# Side-chain changes in a minibinder against an Azospirillum HEPN protein

The starting design is a 63-residue minibinder modelled against a HEPN domain-containing protein from Azospirillum. The structures and binding effects here, however plausible, are computed predictions rather than measurements.

Target sequence: MKGCGSMGLRVGPEAWLATASVDLRAGRACLSVPDPIVTAATYHCQQAAEKLVKAALVWLEIDVPRSHDIDSLVMRIPRDLPIRERLSPLGRFTAFATLYRYPGEAGDVSDEPTMEEVLGWLDEIETTLHSVSLIISAGTGPQS

Starting binder: MDEEMIERGIKLLASSKKKYGKSKTPRARYIYQQLQQHAEYLLREYAPDEEEAERLIAEAKSQ

In silico complex, binder last:
């Protein structure tokens, strides 16, 4: 039985934005200790970025697939909508979708992003969250 | 806005290709492969046409 564009339980775009905000808080917490856990913070950047795109998809009533490929999620947004361009840069965070599964995979840390780089990513994603929130709020009127 | 996205793609592609070549672990290779794929997505999405996108991709990889 079909109700609307979303399958199963209804999760509004604001709920996705709220969970993205939790990931941003978690990422900053990982960096606020004397020995920052940079890899964990990068994972939270990926989680927040993915959730922002899913918030946009839910707002647009586009089915939300279970995918970690952020570029593929953004491509579901019609090309002419400004929100797509605001989300496109986030696709790079797909690179950080997985934490280490085994200790040996963490051996070469010389090319890991610095704490300062990840702080910048968290700021960028937070700015994007505010932009998405404004776009969604402005677009909640009767016209679509 | 298109020019900004093209610039992002060029810079990211060049840096991630270089870092891919230096990578010694599966995780580092995965990261820089994913970043190259995203950079190529940006160039194909925002360049004026497919020919210019492929030219920009080839140029960035030759850096």
């Amino acid at each position: 039985m079909k109700g609307c564009g979303s399958m199963g339980l209804r999760v509004g775009p604001e709920a996705w934005l709220a969970t993205a905000s939790v990931d941003l808080r978690a990422g900053r917490a990982c960096l606020s200790v004397p020995d920052p856990i940079v890899t964990a913070a990068t994972y939270h950047c990926q989680q927040a970025a993915e959730k922002l795109v899913k918030a946009a998809l839910v707002w647009l009533e586009i089915d939300v697939p279970r995918s970690h490929d952020i570029d593929s999620l953004v491509m579901r947004i019609p090309r002419d909508l400004p929100i797509r361009e605001r989300l496109s840069p986030l696709g790079r965070f797909t690179a950080f979708a997985t934490l280490y599964r085994y200790p040996g995979e963490a051996g070469d840390v010389s090319d890991e992003p610095t704490m300062e780089e990840v702080l910048g990513w968290l700021d960028e994603i937070e700015t994007t969250l505010h932009s998405v929130s404004l776009i969604i709020s402005a677009g909640t009127g009767p016209q679509s | 806005m298109d020019e900004e996205m093209i610039e992002r793609g060029i810079k990211l592609l060049a840096s991630s290709k270089k870092k891919y070549g230096k990578s010694k672990t599966p995780r580092a290779r995965y990261i820089y492969q994913q970043l190259q794929q995203h950079a190529e997505y940006l160039l194909r999405e925002y360049a004026p046409d497919e020919e210019e996108a492929e030219r920009l991709i080839a140029e960035a990889k030759s850096q």

The binder's second helix supplies most of the interface. Its His38 nestles among target Asp71, Pro89, Gly91 and Arg92, while Arg27 and Glu45 form salt bridges near either end. The first helix rests against target Pro89.

## 1. Positions 38 and 45

This variant puts asparagine in place of His38, which hydrogen-bonds to target Asp71 and the Arg92 backbone, and lysine in place of Glu45, which pairs with target Arg79 and Arg84. Predicted affinity goes down sharply. No reliable binding arrangement emerges; lost packing and charge repulsion are both plausible causes.

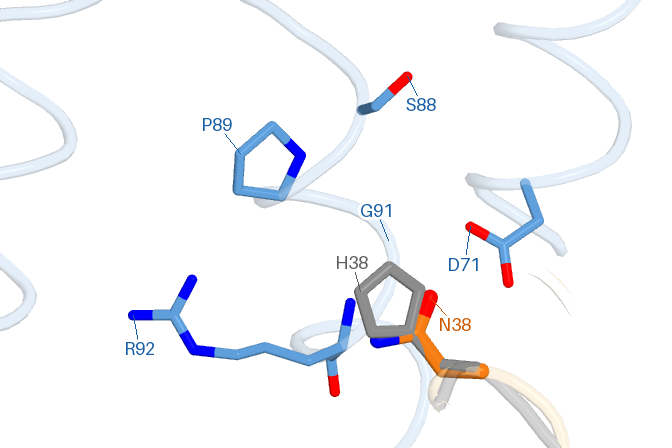
Asparagine (orange) in place of His38 (gray), overlaid on the earlier pose beside target Asp71, Pro89 and Arg92 (blue). These views use one predicted model apiece and draw its polar contacts as dashes; a bond that most other predictions lack is treated as absent in the text.

## 2. Positions 32 and 35

Methionine goes in place of Tyr32, which grazes target Asp111, and alanine in place of Leu35, which lies against target Arg92 and Ala95. For this pair, modelled binding is much lower. The binder's placement becomes uncertain. Alanine may leave a hollow, though neither change is isolated.

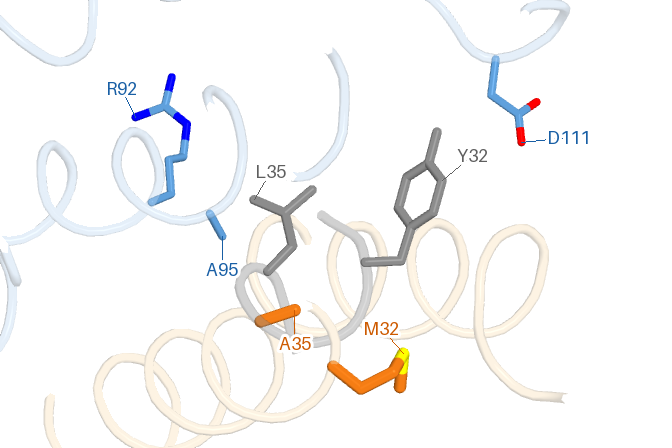
Alanine in place of Leu35 and methionine in place of Tyr32, with target Arg92, Ala95 and Asp111.

## 3. Positions 5 and 24

Glutamate goes in place of Met5, which touches target Pro89, and arginine in place of Lys24, a loop residue without a steady partner. Against this variant, the baseline has a large predicted advantage. No dependable pose results, perhaps because a carboxylate suits the nonpolar proline ring poorly.

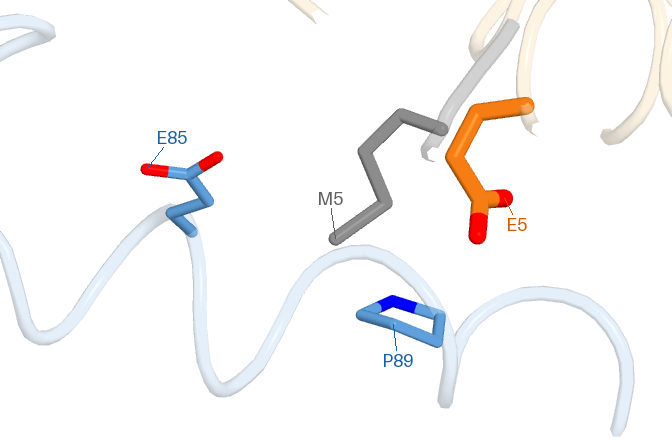
Glutamate in place of Met5, with target Glu85 and Pro89.

## 4. Positions 25 and 28

Serine goes in place of Thr25, a loop residue touching target Asp108, and glycine in place of Ala28, which has no steady contact. Under these changes, predicted affinity goes up, and both enter the baseline. Binder Ser23, Ser25 and Tyr32 now hydrogen-bond to target Asp111, which Gly28 brushes. The smaller residues together probably make room for this carboxylate among three hydroxyls.

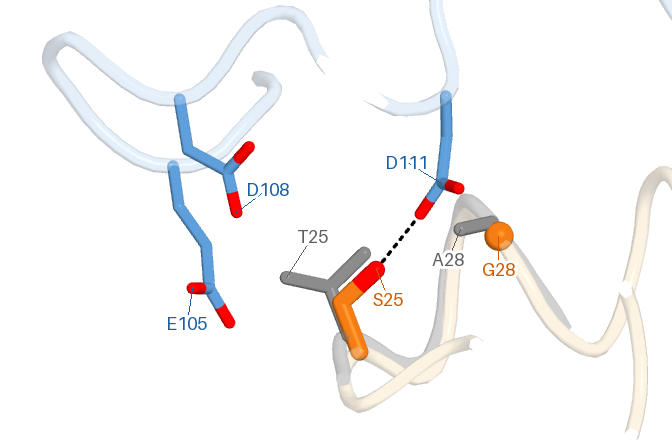
Serine in place of Thr25 and glycine in place of Ala28, with target Asp108 and Asp111.

## 5. Positions 2 and 19

Lysine goes in place of Asp2, close to the likewise negative target Glu85, and arginine in place of Lys19, which lacks a regular partner. Computed binding is steady, so the baseline stays. Lys2 only skims target Glu85, suggesting that relieving this repulsion gains little here.

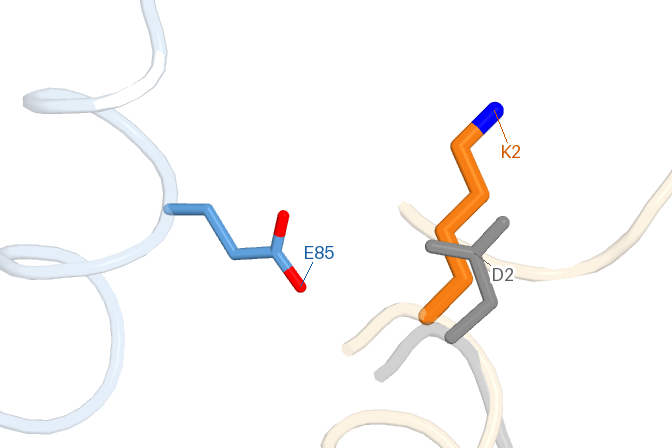
Lysine in place of Asp2, with target Glu85.

## 6. Positions 27 and 31

Leucine goes in place of Arg27, and methionine in place of Ile31, which touches target Phe96. The baseline arginine meets target Leu99 and Pro103, hydrogen-bonds to the Tyr102 backbone and pairs with Glu112. The binding prediction heavily favors the baseline. Leu27 meets only target Tyr102, and binder Ser25 loses its hydrogen bond. These polar losses likely outweigh Met31's added contacts with target Ala95 and Asp111.

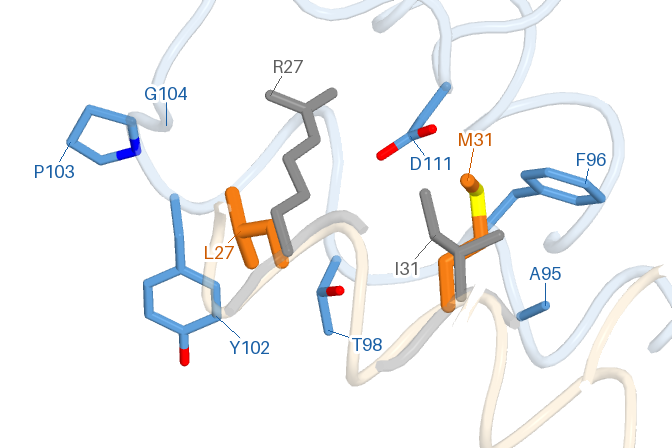
Leucine in place of Arg27 and methionine in place of Ile31, with target Phe96, Tyr102 and Asp111.

## 7. Positions 27 and 34

Threonine goes in place of Arg27, partner of target Glu112, and tyrosine in place of Gln34, which touches target Ala95. Expected affinity goes down. Tyr34 hydrogen-bonds to target Asp69, Asp71 and Thr94, but Thr27 scarcely reaches the target and binder Tyr32 loses its hydrogen bond. Arginine's reach may be worth more than the new bonds.

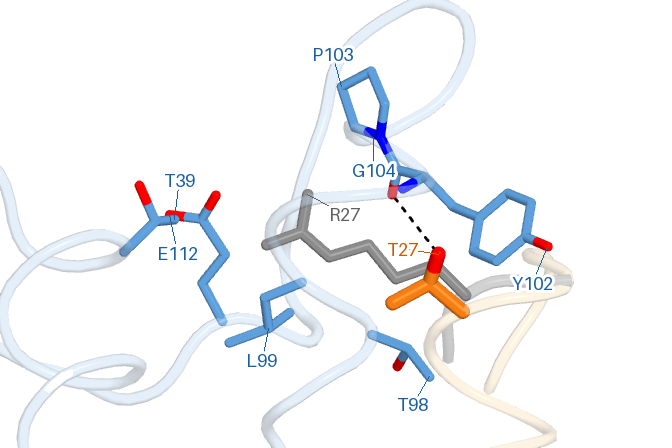
Threonine in place of Arg27, with target Leu99, Tyr102 and Glu112.

## 8. Positions 1 and 2

Serine goes in place of Met1, currently without a steady contact, and lysine in place of Asp2, near target Glu85. For this pair, predicted binding is higher, and both are carried forward. Both residues hydrogen-bond through their backbones to target Glu85, and binder Leu12 meets target Arg92. Since Lys2 brings no gain in variant 5, serine or the combination probably helps the chain's start settle.

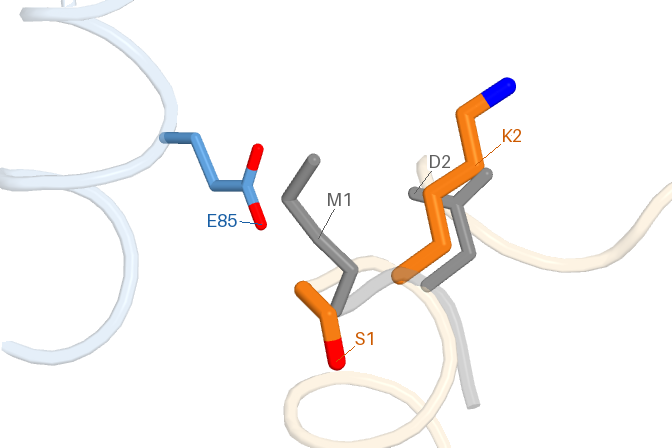
Serine in place of Met1 and lysine in place of Asp2, with target Glu85.

## 9. Positions 8 and 41

Phenylalanine goes in place of both Arg8 and Tyr41. Arg8 touches target Pro89 and pairs with Glu124; Tyr41 covers target Asp71 and Met75 and hydrogen-bonds to Ser88. The baseline wins the modelled comparison by far. Phe41 keeps the ring contacts, whereas Phe8 shifts to target Arg92 and binder Leu12 loses its contact there. The missing salt bridge is a likely cause.

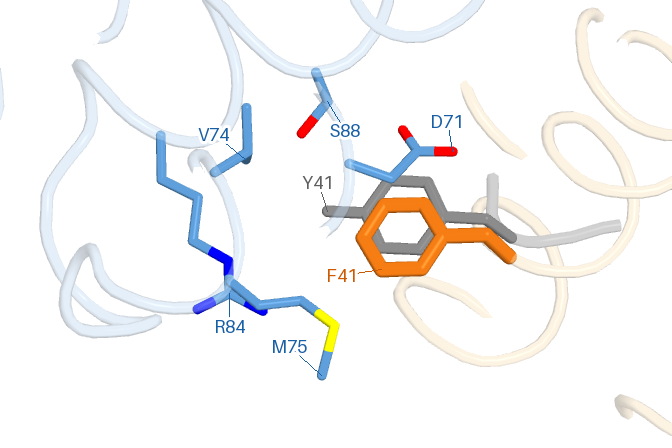
Phenylalanine in place of Tyr41, with target Asp71, Met75 and Ser88.

## 10. Positions 25 and 38

Arginine goes in place of Ser25, hydrogen-bonded to target Asp111, and tyrosine in place of His38, lodged between target Asp71 and Arg92. Predicted affinity falls steeply. The binder has no trustworthy placement; either larger side chain could crowd a snug site.

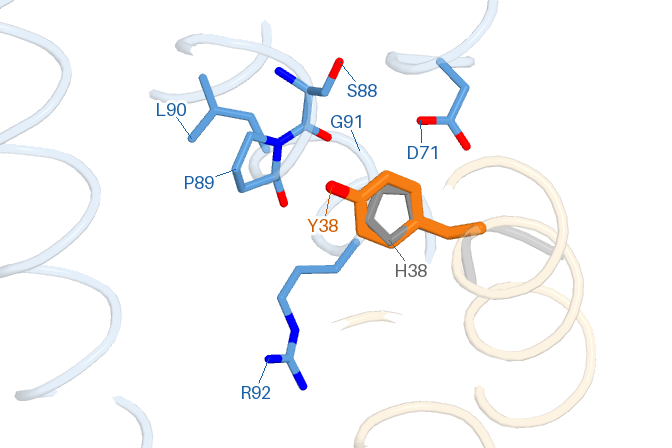
Tyrosine in place of His38, overlaid on the earlier pose beside target Asp71, Gly91 and Arg92.

## 11. Positions 41 and 45

Phenylalanine goes in place of Tyr41, hydrogen-bonded to target Ser88, and asparagine in place of Glu45, paired with target Arg79 and Arg84. Modelled binding is about level, and neither change is kept. Phe41 adds contact with target Val74, while Asn45 hydrogen-bonds to both arginines, apparently standing in for the salt bridges.

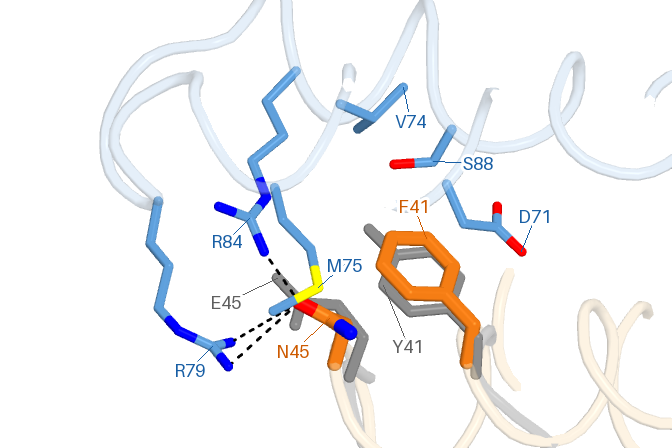
Phenylalanine in place of Tyr41 and asparagine in place of Glu45, with target Val74, Arg79 and Arg84.

## 12. Positions 34 and 37

Leucine goes in place of Gln34, beside target Ala95, and arginine in place of Gln37, which has no consistent contact. Variant and baseline tie in predicted binding, so the baseline stands. Leu34 meets target Thr94 and Ala95, and Arg37 pairs with target Asp69. Binder Tyr20 gains contact with target Asp111 as binder Tyr32 loses it, so gains and losses may cancel.

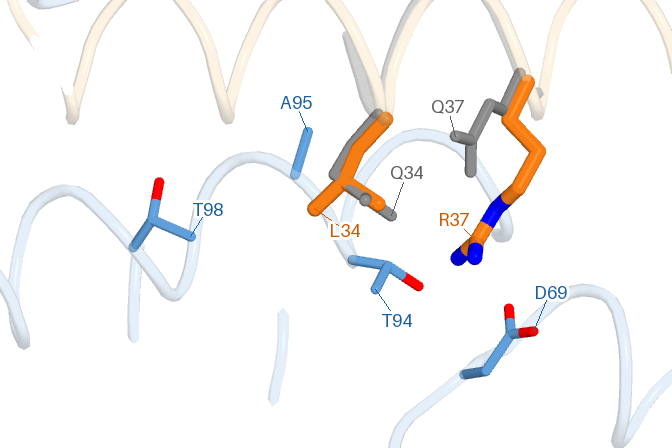
Leucine in place of Gln34 and arginine in place of Gln37, with target Asp69, Thr94 and Ala95.

## 13. Positions 1 and 27

Threonine goes in place of Ser1, hydrogen-bonded to target Glu85, and asparagine in place of Arg27, now resting on target Gly104. Computed affinity goes down. Thr1 keeps the backbone bond, while Asn27 only grazes target Leu99, Tyr102 and Pro103. Shortening position 27 is again suspect, although binder Leu12 and Tyr41 also lose interactions.

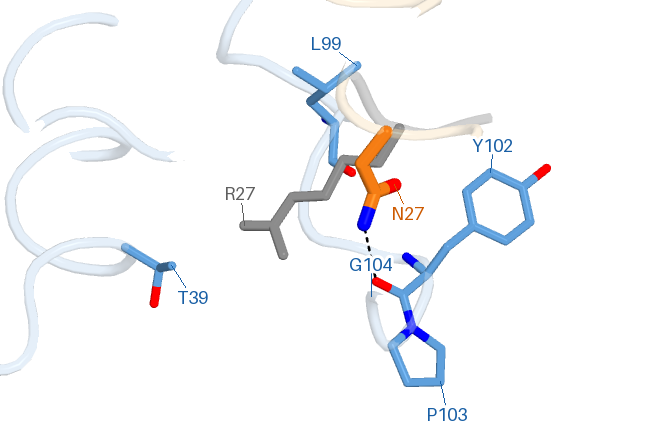
Asparagine in place of Arg27, with target Leu99, Pro103 and Gly104.

## 14. Positions 37 and 45

Arginine goes in place of the unpartnered Gln37, and asparagine in place of Glu45, which bridges target Arg79 and Arg84. Expected binding is steady, leaving the baseline unchanged. Arg37 merely brushes target Asp71, and Asn45 again hydrogen-bonds to both arginines, suggesting that a neutral acceptor suffices.

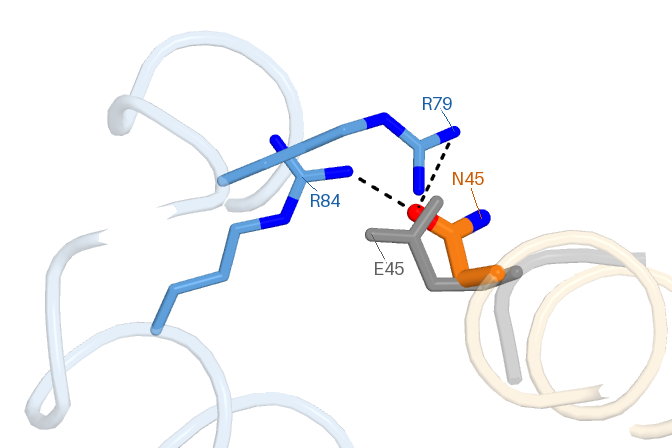
Asparagine in place of Glu45, with target Arg79 and Arg84.

## 15. Positions 41 and 42

Aspartate goes in place of Tyr41, which covers target Asp71 and Met75, and methionine in place of Leu42, which touches target Ser88. The predicted advantage goes to the baseline by a wide margin. Asp41 sits near the negative target Asp71, and Met42 hardly reaches target Pro89. Repulsion and lost packing probably both contribute.

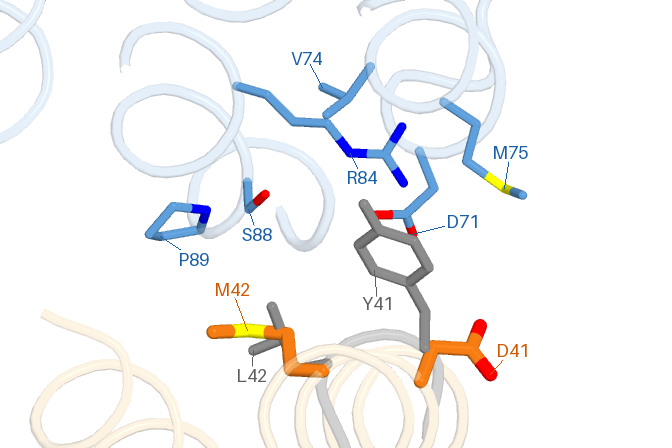
Aspartate in place of Tyr41 and methionine in place of Leu42, with target Asp71, Met75 and Ser88.

## 16. Positions 19 and 41

Arginine goes in place of the unpartnered Lys19, and phenylalanine in place of Tyr41, hydrogen-bonded to target Ser88. Predicted affinity holds steady, and the baseline remains. Arg19 finds no lasting contact, while Phe41 still covers target Asp71 and Met75. The hydroxyl seems dispensable, which points to the change at Arg8 behind variant 9's drop.

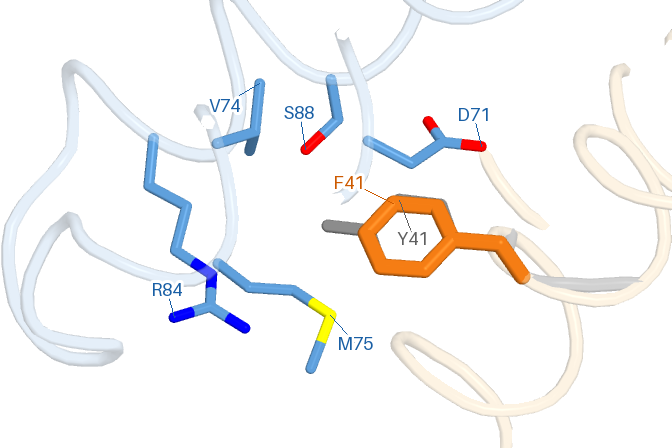
Phenylalanine in place of Tyr41, with target Asp71, Met75 and Ser88.

## The resulting design

The best design carries serine in place of Met1 and Thr25, lysine in place of Asp2 and glycine in place of Ala28. It is predicted to bind far better than the start, with a confidently modelled interface.

Final binder: SKEEMIERGIKLLASSKKKYGKSKSPRGRYIYQQLQQHAEYLLREYAPDEEEAERLIAEAKSQ

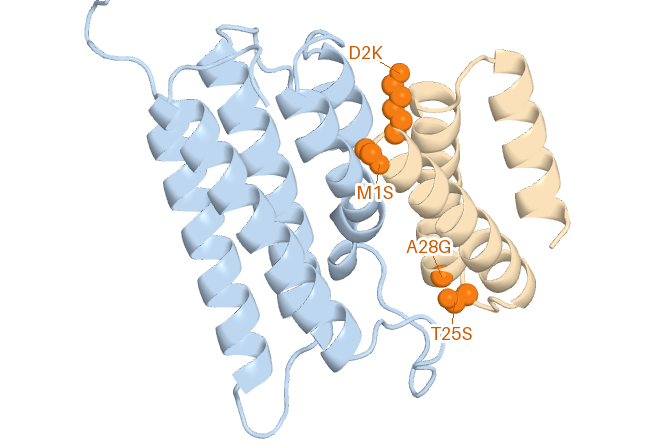
The final complex, with the target pale blue, the binder pale orange and changed side chains as orange spheres.

## What this target wants

Because changes come in pairs, single-position preferences remain inferences. The predictions favor keeping the binder's central contacts: histidine at 38, leucines at 35 and 42, and an aromatic ring, tyrosine or phenylalanine, at 41. Position 45 suits glutamate or asparagine, facing target Arg79 and Arg84.

At the edges, they favor hydroxyls at binder positions 23, 25 and 32 around target Asp111, with glycine at 28, and a serine-lysine start offering its backbone to target Glu85. They also favor retaining nonpolar Met5 and the long, positive Arg8 and Arg27.

The predictions disfavor variants with acids at binder positions 5 or 41, lysine at 45, shorter residues at 27 or 35, bulk at 25, or replacements for His38. Extra contacts at 34 and 37 bring no predicted gain in the combinations tried.